Engineer: The residue that catches my eye on this target is a tryptophan in a surface loop, with several arginines elsewhere in the same site. What are we looking at, and what is trying to bind it?

Analyst: The target is an endonuclease domain-containing protein from Micrococcaceae, possibly one domain of a longer protein. The binder is a nanobody, a single antibody domain that reaches its target mainly through three loops, CDR1 to CDR3. Structures and binding changes alike are a model's predictions; nobody has observed them in an experiment.

Engineer: Here are the two chains, each numbered sequentially from its first residue.
Target sequence: MTARAAVELLRPGVDSPPESRLRLLIHNAGLPEPEVNQWIAGPDGRAISRPDLQYRRLRIALEYEGEHHLLDPAQWHRDIERDDRLRQVGWVVLRFTKKHLRQENAPATVEKIRRTLLDRGWRPGQSV
Starting binder sequence: EVQLVESGGGLVQAGGSLRLSCVASGITIEYKDMAWYRQPPGNERDWVATIIVELTFYADSVKGRFTVSRDNAKNTLYLQMNSLEPEDTATYYCWDPGRQIWGQGTLVTVSS

Predicted starting complex, target first:
């Protein structure tokens, strides 16, 4: 990915989906590549959620929150219930907004992801 | 093109044991969430057991008698069933919740 393409992918809502921009941030920071579009099961084997990005072995889910979700009380309650079920099976959920994806905030966003990877047992040079 | 193929079912007397296998192809099952379900004759599918990374969960009706495990080298999920009862008679299915894929099922019949 070229430097120009990376800048275009970081533009808020213009050139790429936010989850693609989050993947690019992770890639450019040298962090391990997450899985995409995989369902997570609860204890009863039923699917709980399908996070944008995940590190399955470490049980880290990464979610982008659009403004629509933040302003919808019914969706907010469903998100809380879903997160509770994920915690029951050992998942940590990191949620990011478009503010987190802006270039001035990218170092802090990367550091949050890195710290979570380390806390869950990942070490630099290891695959996930 | 992902497939799950169950085997190991059959007729067994009450109190006996069976081990079911689910061989996966097209995916690697290491660290994936996997589950076993069963469908008794004339009834809906009931959850039996789930393995999530190294965590295992069991339905109350089978807890202490059944064990779910996996062999990563053989890409195979197992269900060890001990102290079988006639109520365990069912078609047993392997389930991949991540891709929402079922196997074809293997029949277990437990006779009195």
């Amino acid at each position: 990915m070229t430097a120009r393409a990376a800048v275009e992918l970081l533009r808020p809502g213009v050139d790429s989906p936010p989850e693609s921009r989050l993947r690019l941030l992770i890639h450019n920071a040298g962090l391990p590549e997450p899985e995409v579009n995989q369902w997570i099961a609860g204890p009863d084997g039923r699917a709980i959620s399908r996070p944008d990005l995940q590190y399955r072995r470490l049980r880290i889910a990464l979610e982008y929150e659009g403004e629509h979700h933040l302003l919808d009380p019914a969706q907010w309650h469903r998100d809380i219930e879903r997160d509770d079920r994920l915690r029951q099976v050992g998942w940590v959920v990191l949620r990011f907004t478009k503010k987190h994806l802006r270039q001035e905030n990218a170092p802090a966003t990367v550091e949050k992801i890195r710290r979570t990877l380390l806390d869950r047992g990942w070490r630099p040079g290891q695959s996930v | 093109e992902v497939q799950l193929v169950e085997s190991g079912g059959g007729l067994v007397q009450a109190g006996g044991s069976l081990r079911l296998s689910c061989v996966a192809s097209g995916i690697t099952i290491e660290y994936k969430d996997m589950a076993w379900y069963r469908q008794p004759p004339g009834n809906e599918r009931d959850w039996v057991a789930t393995i999530i990374v190294e965590l295992t969960f069991y339905a109350d009706s089978v807890k202490g008698r059944f064990t779910v495990s996996r062999d990563n080298a053989k890409n195979t999920l197992y269900l060890q069933m001990n102290s079988l009862e006639p109520e365990d008679t069912a078609t047993y299915y392997c389930w991949d919740p991540g891709r929402q894929i079922w196997g074809q099922g293997t029949l277990v019949t437990v006779s009195s």

Analyst: In the starting model, the binder's Gly98, in CDR3, pairs backbone to backbone with the target's Trp39, and the binder's Gln100 packs against that tryptophan. CDR1 faces the target's Arg56 and Arg57, while CDR2 lies along Pro43, Gly45, Arg59 and Val89. Each mutant is compared with the best design so far, which at first is this one.

Engineer: Start in CDR2, with isoleucine 52 to lysine and leucine 55 to glutamate. Ile52 packs on the target's Val89, and Leu55 only grazes it. If the binder carries both, does it hold the target more firmly?

Analyst: No, less firmly, by prediction, so the starting design stays. The model gives no reliable placement for either new side chain. A likely reason is that charged groups suit greasy Val89 poorly, but the pair can't be separated here.

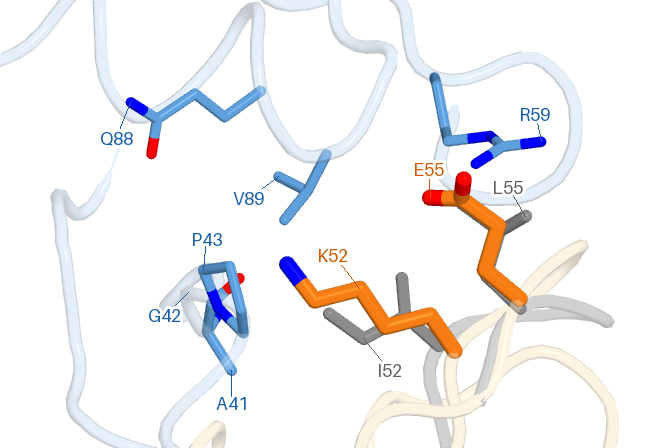
Isoleucine 52 to lysine and leucine 55 to glutamate, laid onto the earlier design's pose, with the old side chains gray, the new ones orange and the target's residues, including Pro43, Arg59 and Val89, blue. Here and below, any dashes link polar atoms that lie close in one sampled model; the text follows the consensus of the predictions, so the two can differ.

Engineer: Now CDR1: aspartate 33 to arginine, along with leucine 55 to serine. Asp33 hydrogen-bonds to the backbone of the target's Ala41, packs on that alanine and forms a salt bridge with Arg56. What's the predicted effect on binding?

Analyst: Negative. The starting design remains the best, and the new contacts can't be read with confidence. Arginine reverses the charge facing the target's Arg56, so repulsion probably replaces attraction, though serine 55 may contribute.

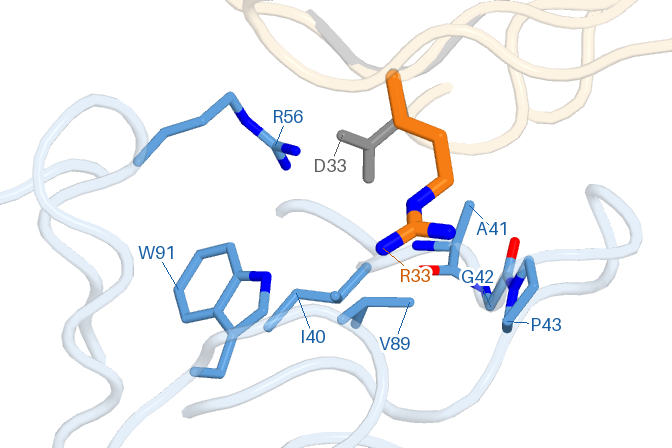
Aspartate 33 to arginine, laid onto the earlier design's pose, with the target's Ala41, Pro43, Arg56 and Val89 among the residues drawn.

Engineer: Take aspartate 33 to glycine with threonine 50 to phenylalanine. Thr50, in CDR2, hydrogen-bonds to the backbone of the target's Pro43 and Gly45 and packs on Gly45. Is this mutant expected to increase the affinity?

Analyst: No; a decrease is expected, and the starting design stands. There is no dependable view of the new contacts. Glycine has no side chain to replace the aspartate's, and phenylalanine's can't hydrogen-bond, so either mutation could plausibly cost binding.

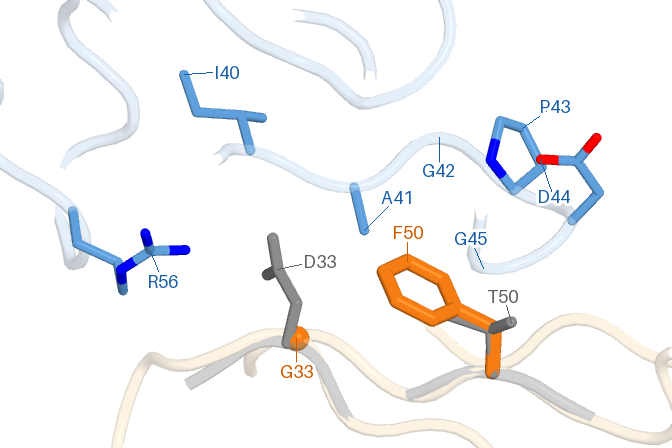
Threonine 50 to phenylalanine and aspartate 33 to glycine, laid onto the earlier design's pose, with the target's Ala41, Pro43, Asp44, Gly45 and Arg56 among the residues drawn.

Engineer: Then threonine 50 to histidine alone, replacing the same side chain beside Pro43 and Gly45. Does the model expect it to help or hurt?

Analyst: Hurt. The starting design is kept. Histidine can still hydrogen-bond, so losing polarity is not the obvious explanation; its larger size may be the problem. The model's placement of it is too uncertain to confirm that.

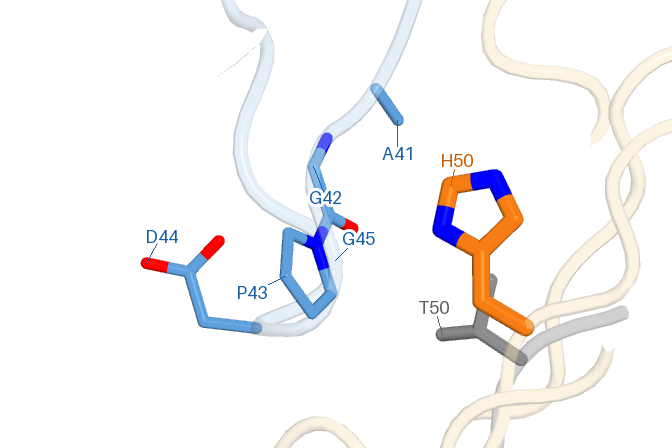
Threonine 50 to histidine, with the target's Ala41, Gly42, Pro43, Asp44 and Gly45.

Engineer: Back to CDR1, with aspartate 33 to phenylalanine as the only mutation. It removes the side chain that contacts Ala41 and Arg56. Weaker or stronger, by prediction?

Analyst: Weaker, so the best design so far is unchanged. Phenylalanine offers neither a negative charge for the target's arginine nor a hydrogen-bonding group for the backbone at Ala41. That is the likely cost, although its own contacts stay unclear.

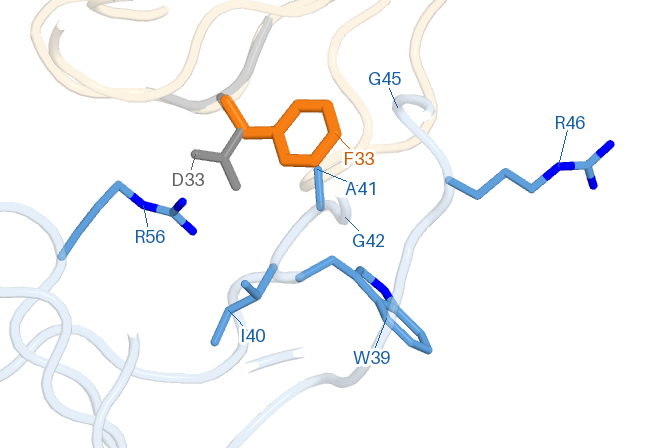
Aspartate 33 to phenylalanine, laid onto the earlier design's pose, with the target's Trp39, Ala41, Arg46 and Arg56 among the residues drawn.

Engineer: A gentler test is aspartate 33 to asparagine. The size is nearly the same and the side chain is still polar, but the charge that pairs with Arg56 is gone. Describe the predicted consequence.

Analyst: Decline. The starting design holds its place. Because so little else changes, this mutant points to the negative charge itself as something the site wants. That remains an inference, since the asparagine's contacts are not reliably resolved.

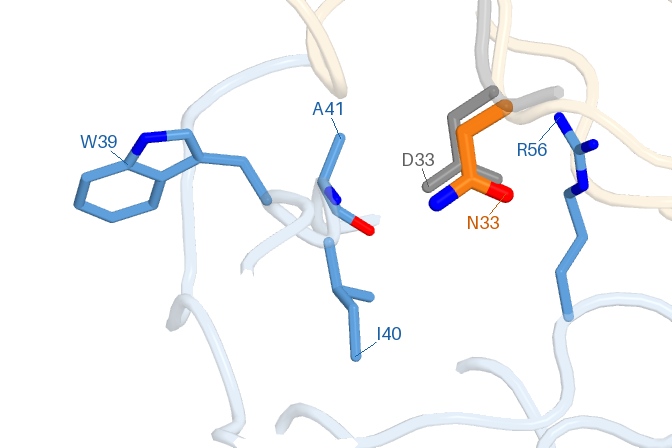
Aspartate 33 to asparagine, with the target's Trp39, Ile40, Ala41 and Arg56.

Engineer: At the far end of CDR2, consider phenylalanine 57 to aspartate. Phe57 packs on the target's Pro43. Does the mutant hold on more firmly?

Analyst: No, less firmly, according to the model, and the starting design stays in front. Aspartate swaps a greasy surface for a charge, which is probably a poor match for a proline. No trustworthy new contact can be named.

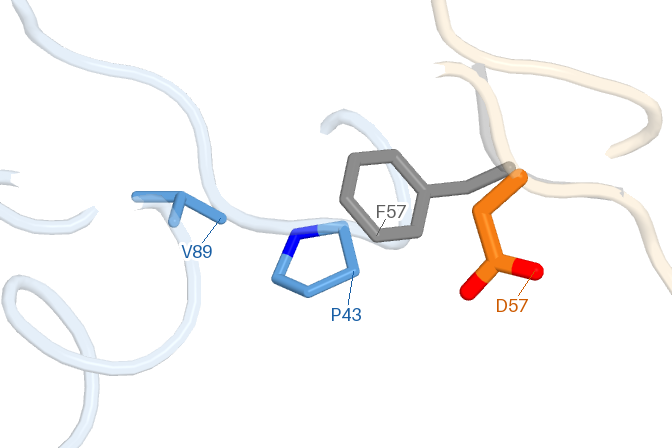
Phenylalanine 57 to aspartate, laid onto the earlier design's pose, with the target's Pro43 and Val89.

Engineer: Next, lysine 32 to arginine in CDR1, together with proline 97 to valine in CDR3. Lys32 sits near the target's Arg56, positive beside positive, and Pro97 packs on Ala41. What's the predicted effect?

Analyst: Positive, and by a large margin, so this becomes the best design so far. Arg32 hydrogen-bonds to the target's Gln38 and packs on Arg56, though the like charges remain close. Val97 packs on Trp39, Ala41 and Ala47, and the binder's Ile52 now reaches Ala41 as well. The likely gain is a fuller fit against the loop, but the two mutations come together, so neither earns the credit alone.

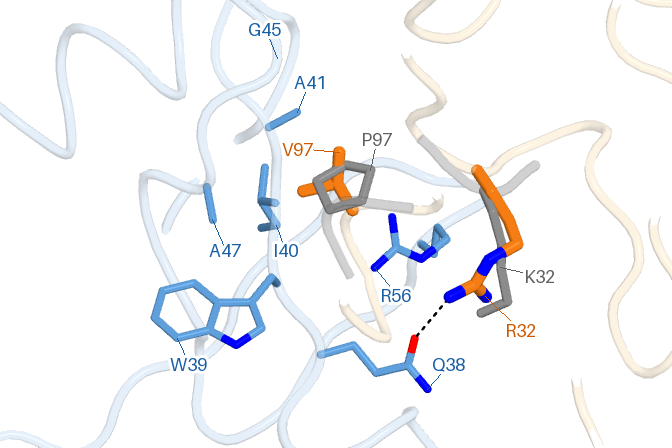
Proline 97 to valine and lysine 32 to arginine, with the target's Gln38, Trp39, Ala41, Ala47 and Arg56 among the residues drawn.

Engineer: With Arg32 and Val97 in place, aspartate 33 to phenylalanine comes up again. Asp33 still bonds to Ala41's backbone and packs there, but its salt bridge is now with the target's Arg59. Is an increase in affinity expected this time?

Analyst: No; a large decrease is expected, and the Arg32 and Val97 design stays. The phenylalanine's contacts are again unresolved. The aspartate has changed arginine partners, yet an uncharged replacement still loses, which fits a need for negative charge here.

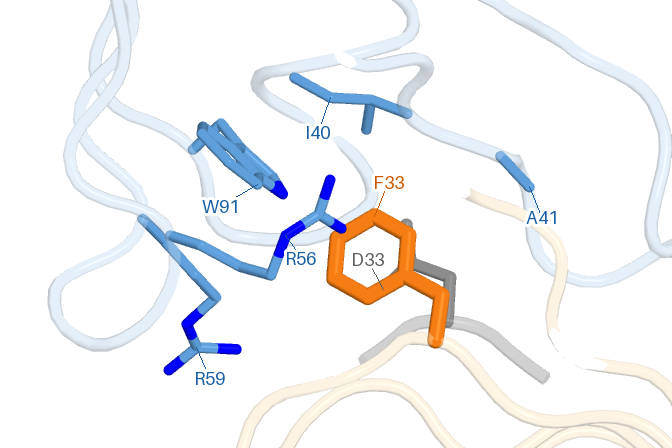
Aspartate 33 to phenylalanine in the newer design, with the target's Ala41, Arg56, Arg59 and Trp91 among the residues drawn.

Engineer: If negative charge suits these arginines, what about tyrosine 31 to aspartate? Tyr31 packs on the target's Arg57. Is it predicted to help or hurt?

Analyst: Hurt, so the mutation is not carried forward. Asp31 does form a salt bridge with Arg57 and still packs on it. Meanwhile the binder's Val97 loses its packing on Trp39. The new charge pair apparently doesn't make up for the lost aromatic ring and the weaker contact in CDR3.

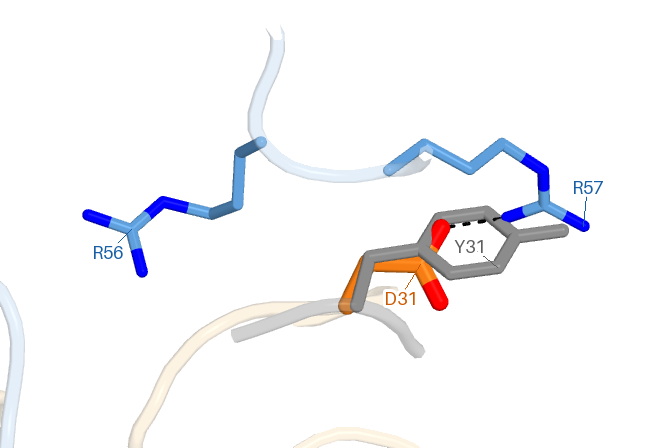
Tyrosine 31 to aspartate, with the target's Arg56 and Arg57.

Engineer: In CDR3, glycine 98 to tyrosine puts a large side chain where there is none. Gly98 makes that backbone-to-backbone hydrogen bond with Trp39. Weaker or stronger, as modelled?

Analyst: Weaker; the best design so far stands. Tyr98 hydrogen-bonds to the target's Glu35 and packs on Glu35, Gln38 and Arg56. But the backbone pairing with Trp39 disappears, as does Arg32's hydrogen bond to Gln38. The bulky ring probably disturbs contacts worth more than those it brings.

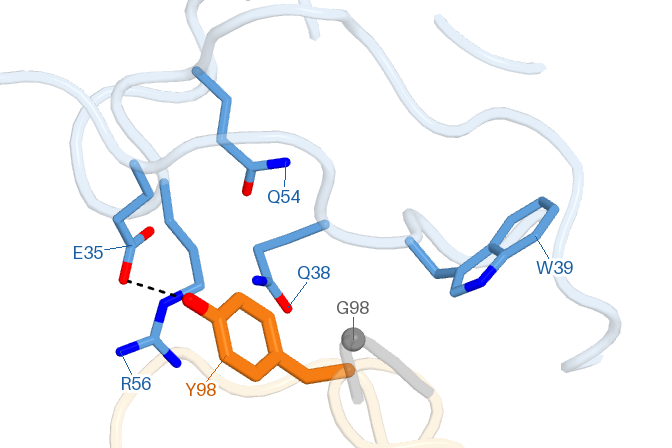
Glycine 98 to tyrosine, with the target's Glu35, Gln38, Trp39, Gln54 and Arg56.

Engineer: Two CDR2 positions shrink together: threonine 50 to serine and phenylalanine 57 to glycine. Thr50 bonds to the backbone of Pro43 and Gly45, and Phe57 covers Pro43. The predicted consequence?

Analyst: Decline, with no change to the best design so far. Ser50 merely skims Asp44 and Gly45, and Gly57 has no lasting contact with the target. Lost side-chain surface is the likely cause, but the model can't say how much each mutation costs.

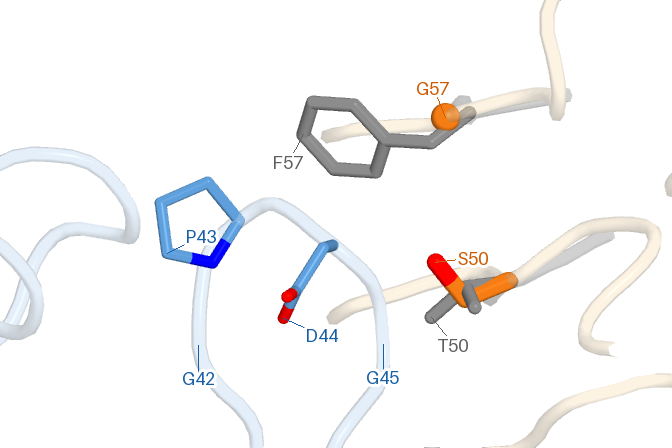
Threonine 50 to serine and phenylalanine 57 to glycine, with the target's Gly42, Pro43, Asp44 and Gly45.

Engineer: Now two conservative swaps, isoleucine 52 to leucine and valine 97 to isoleucine. Ile52 packs on Ala41 and Val89; Val97 packs on Trp39, Ala41 and Ala47. Does the pair tighten the predicted grip?

Analyst: No, it loosens it, and the earlier design is retained. Ile97 keeps all of Val97's partners, while Leu52 keeps only Val89. Elsewhere, the binder's Trp47 loses its hydrogen bond to Asp44's backbone, and Thr50 loses the one to Pro43's. Small changes in shape may be enough to shift these neighbors, but which mutation matters is open.

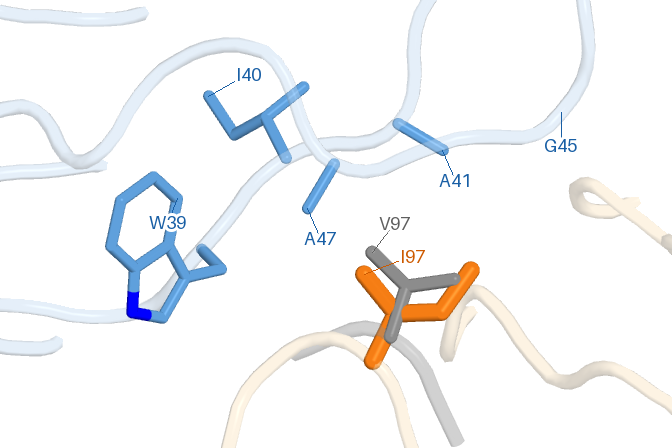
Valine 97 to isoleucine, with the target's Trp39, Ile40, Ala41, Gly45 and Ala47.

Engineer: Consider threonine 50 to aspartate with glycine 98 to serine. One replaces the side chain bonded to the backbone of Pro43 and Gly45; the other alters the glycine paired with Trp39. What's the predicted effect?

Analyst: Negative, and strongly so. The best design so far is untouched. Asp50 would bring a negative charge near the target's own Asp44, a plausible source of repulsion. Neither new residue is placed reliably, and serine 98 may share the blame.

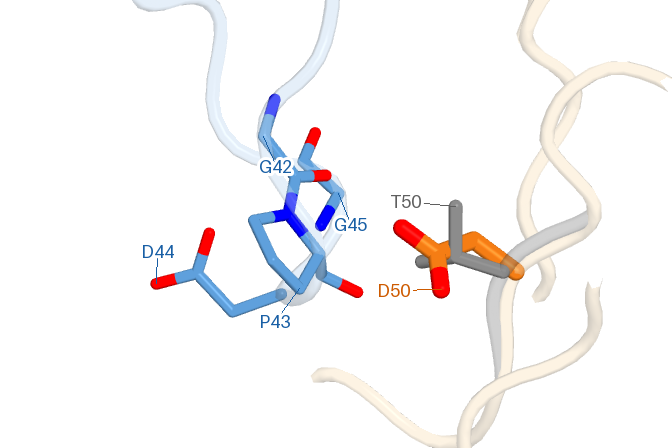
Threonine 50 to aspartate, laid onto the earlier design's pose, with the target's Gly42, Pro43, Asp44 and Gly45.

Engineer: Let's isolate isoleucine 52 to leucine, leaving Val97 alone. Ile52 touches Ala41 and Val89. Is a gain in affinity expected?

Analyst: No; essentially no change is expected, so the best design so far stays. Leu52 gives up Ala41 but keeps Val89, and one greasy side chain probably stands in for the other. Tested alone, it does no clear harm, which shifts suspicion for the earlier double mutant toward isoleucine 97, or the combination.

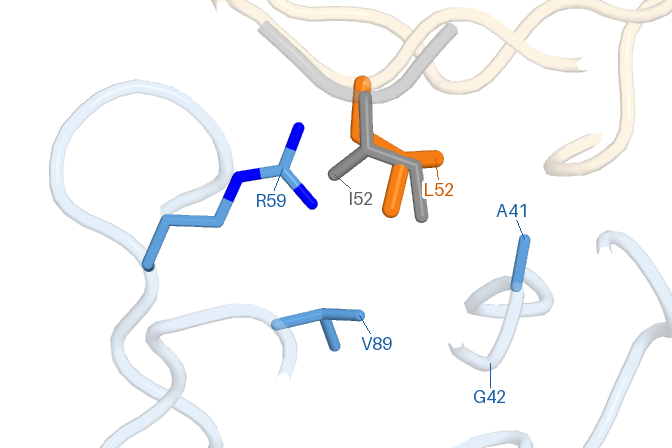
Isoleucine 52 to leucine, with the target's Ala41, Gly42, Arg59 and Val89.

Engineer: Leucine 55 to glutamate also returns on its own. In the current design, Leu55 has no steady contact with the target. Does the model say help or hurt?

Analyst: Neither, really, and the design is left as it was. Glu55 makes no steady contact either, which likely explains the small effect, although Thr50 loses its hydrogen bond to Pro43's backbone. In the first mutant, then, lysine 52 looks the likelier culprit, with the caution that the background was different.

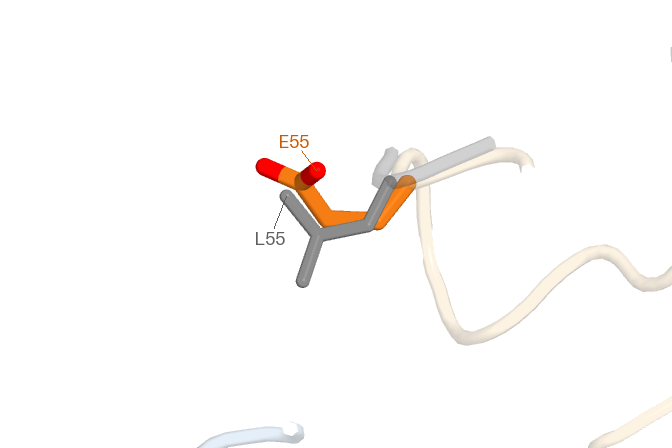
Leucine 55 to glutamate, with no target residue close enough to be drawn.

Engineer: Next to it, valine 53 to asparagine. Val53 packs on the target's Arg59. Weaker or stronger?

Analyst: Stronger, by prediction, so Asn53 joins Arg32 and Val97 in the best design so far. Yet its contact with Arg59 thins to a light touch. The listed contacts don't explain the gain; all one can say is that a polar side chain is tolerated here.

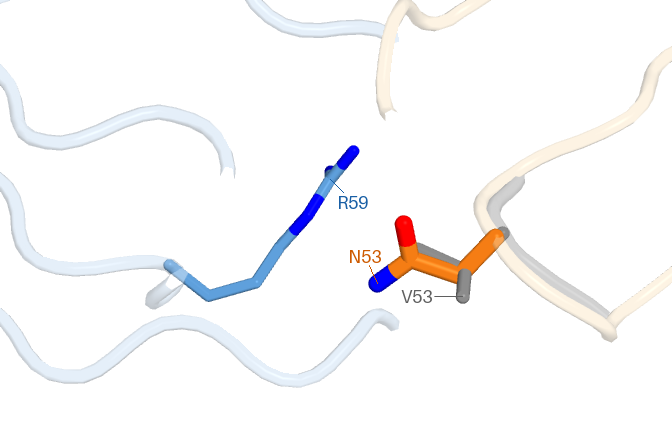
Valine 53 to asparagine, with the target's Arg59.

Engineer: And phenylalanine 57 to leucine, which trades the ring on Pro43 for a smaller greasy side chain? A verdict on the predicted consequence.

Analyst: Improvement, and Leu57 is carried forward. It still packs on Pro43. Elsewhere, the binder's Tyr31 now also packs on Arg56, and Val97 on Ile40. Leucine probably succeeds because it stays hydrophobic, but the contacts don't show how it brings about those distant gains.

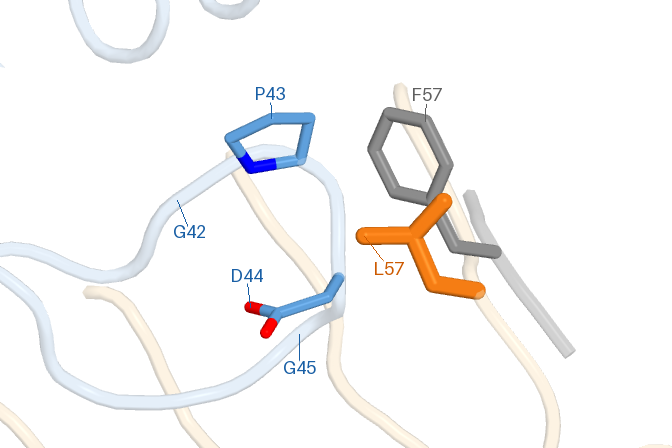
Phenylalanine 57 to leucine, with the target's Gly42, Pro43, Asp44 and Gly45.

Engineer: Where does that leave the design?

Analyst: That is the last mutant, and the overall best carries Arg32, Asn53, Leu57 and Val97. It is predicted to bind far better than the starting design. In its model, Arg32 also forms a salt bridge with the target's Glu35.
Final binder sequence: EVQLVESGGGLVQAGGSLRLSCVASGITIEYRDMAWYRQPPGNERDWVATIINELTLYADSVKGRFTVSRDNAKNTLYLQMNSLEPEDTATYYCWDVGRQIWGQGTLVTVSS

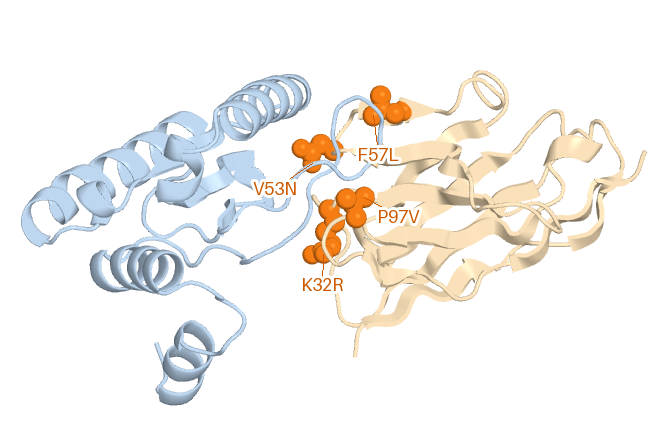
The whole final complex, with the target pale blue, the binder pale orange and the side chains that differ from the start shown as orange spheres.

Engineer: So what does this target want from a binder?

Analyst: The predictions favor a negative charge at position 33, where aspartate meets Ala41 and the target's arginines. Arginine, glycine, phenylalanine and asparagine all fare worse there, though two of those came with partners. At 31, they favor an aromatic ring over aspartate, even with arginine opposite. At 50, they favor threonine, small and able to hydrogen-bond to the loop's backbone. Histidine alone is worse, and phenylalanine, serine and aspartate lose in company.

Position 57 calls for a hydrophobic side chain against Pro43: leucine beats phenylalanine, aspartate loses, and glycine loses alongside serine 50. Position 52 suits isoleucine or leucine near Val89, while lysine is doubtful.

In CDR3, glycine 98 is best left alone, because its backbone pairs with Trp39: tyrosine loses, and so does serine with aspartate 50. Valine 97 fills the space around Trp39 and Ala41, and arginine 32 reaches Gln38 and Glu35, but their benefit is established only as a pair. Asparagine 53 is favored without a clear reason, and position 55 seems to matter little. Above all, the predictions warn against giving up the charge at 33, crowding 50 or 98, or putting a charge against Pro43.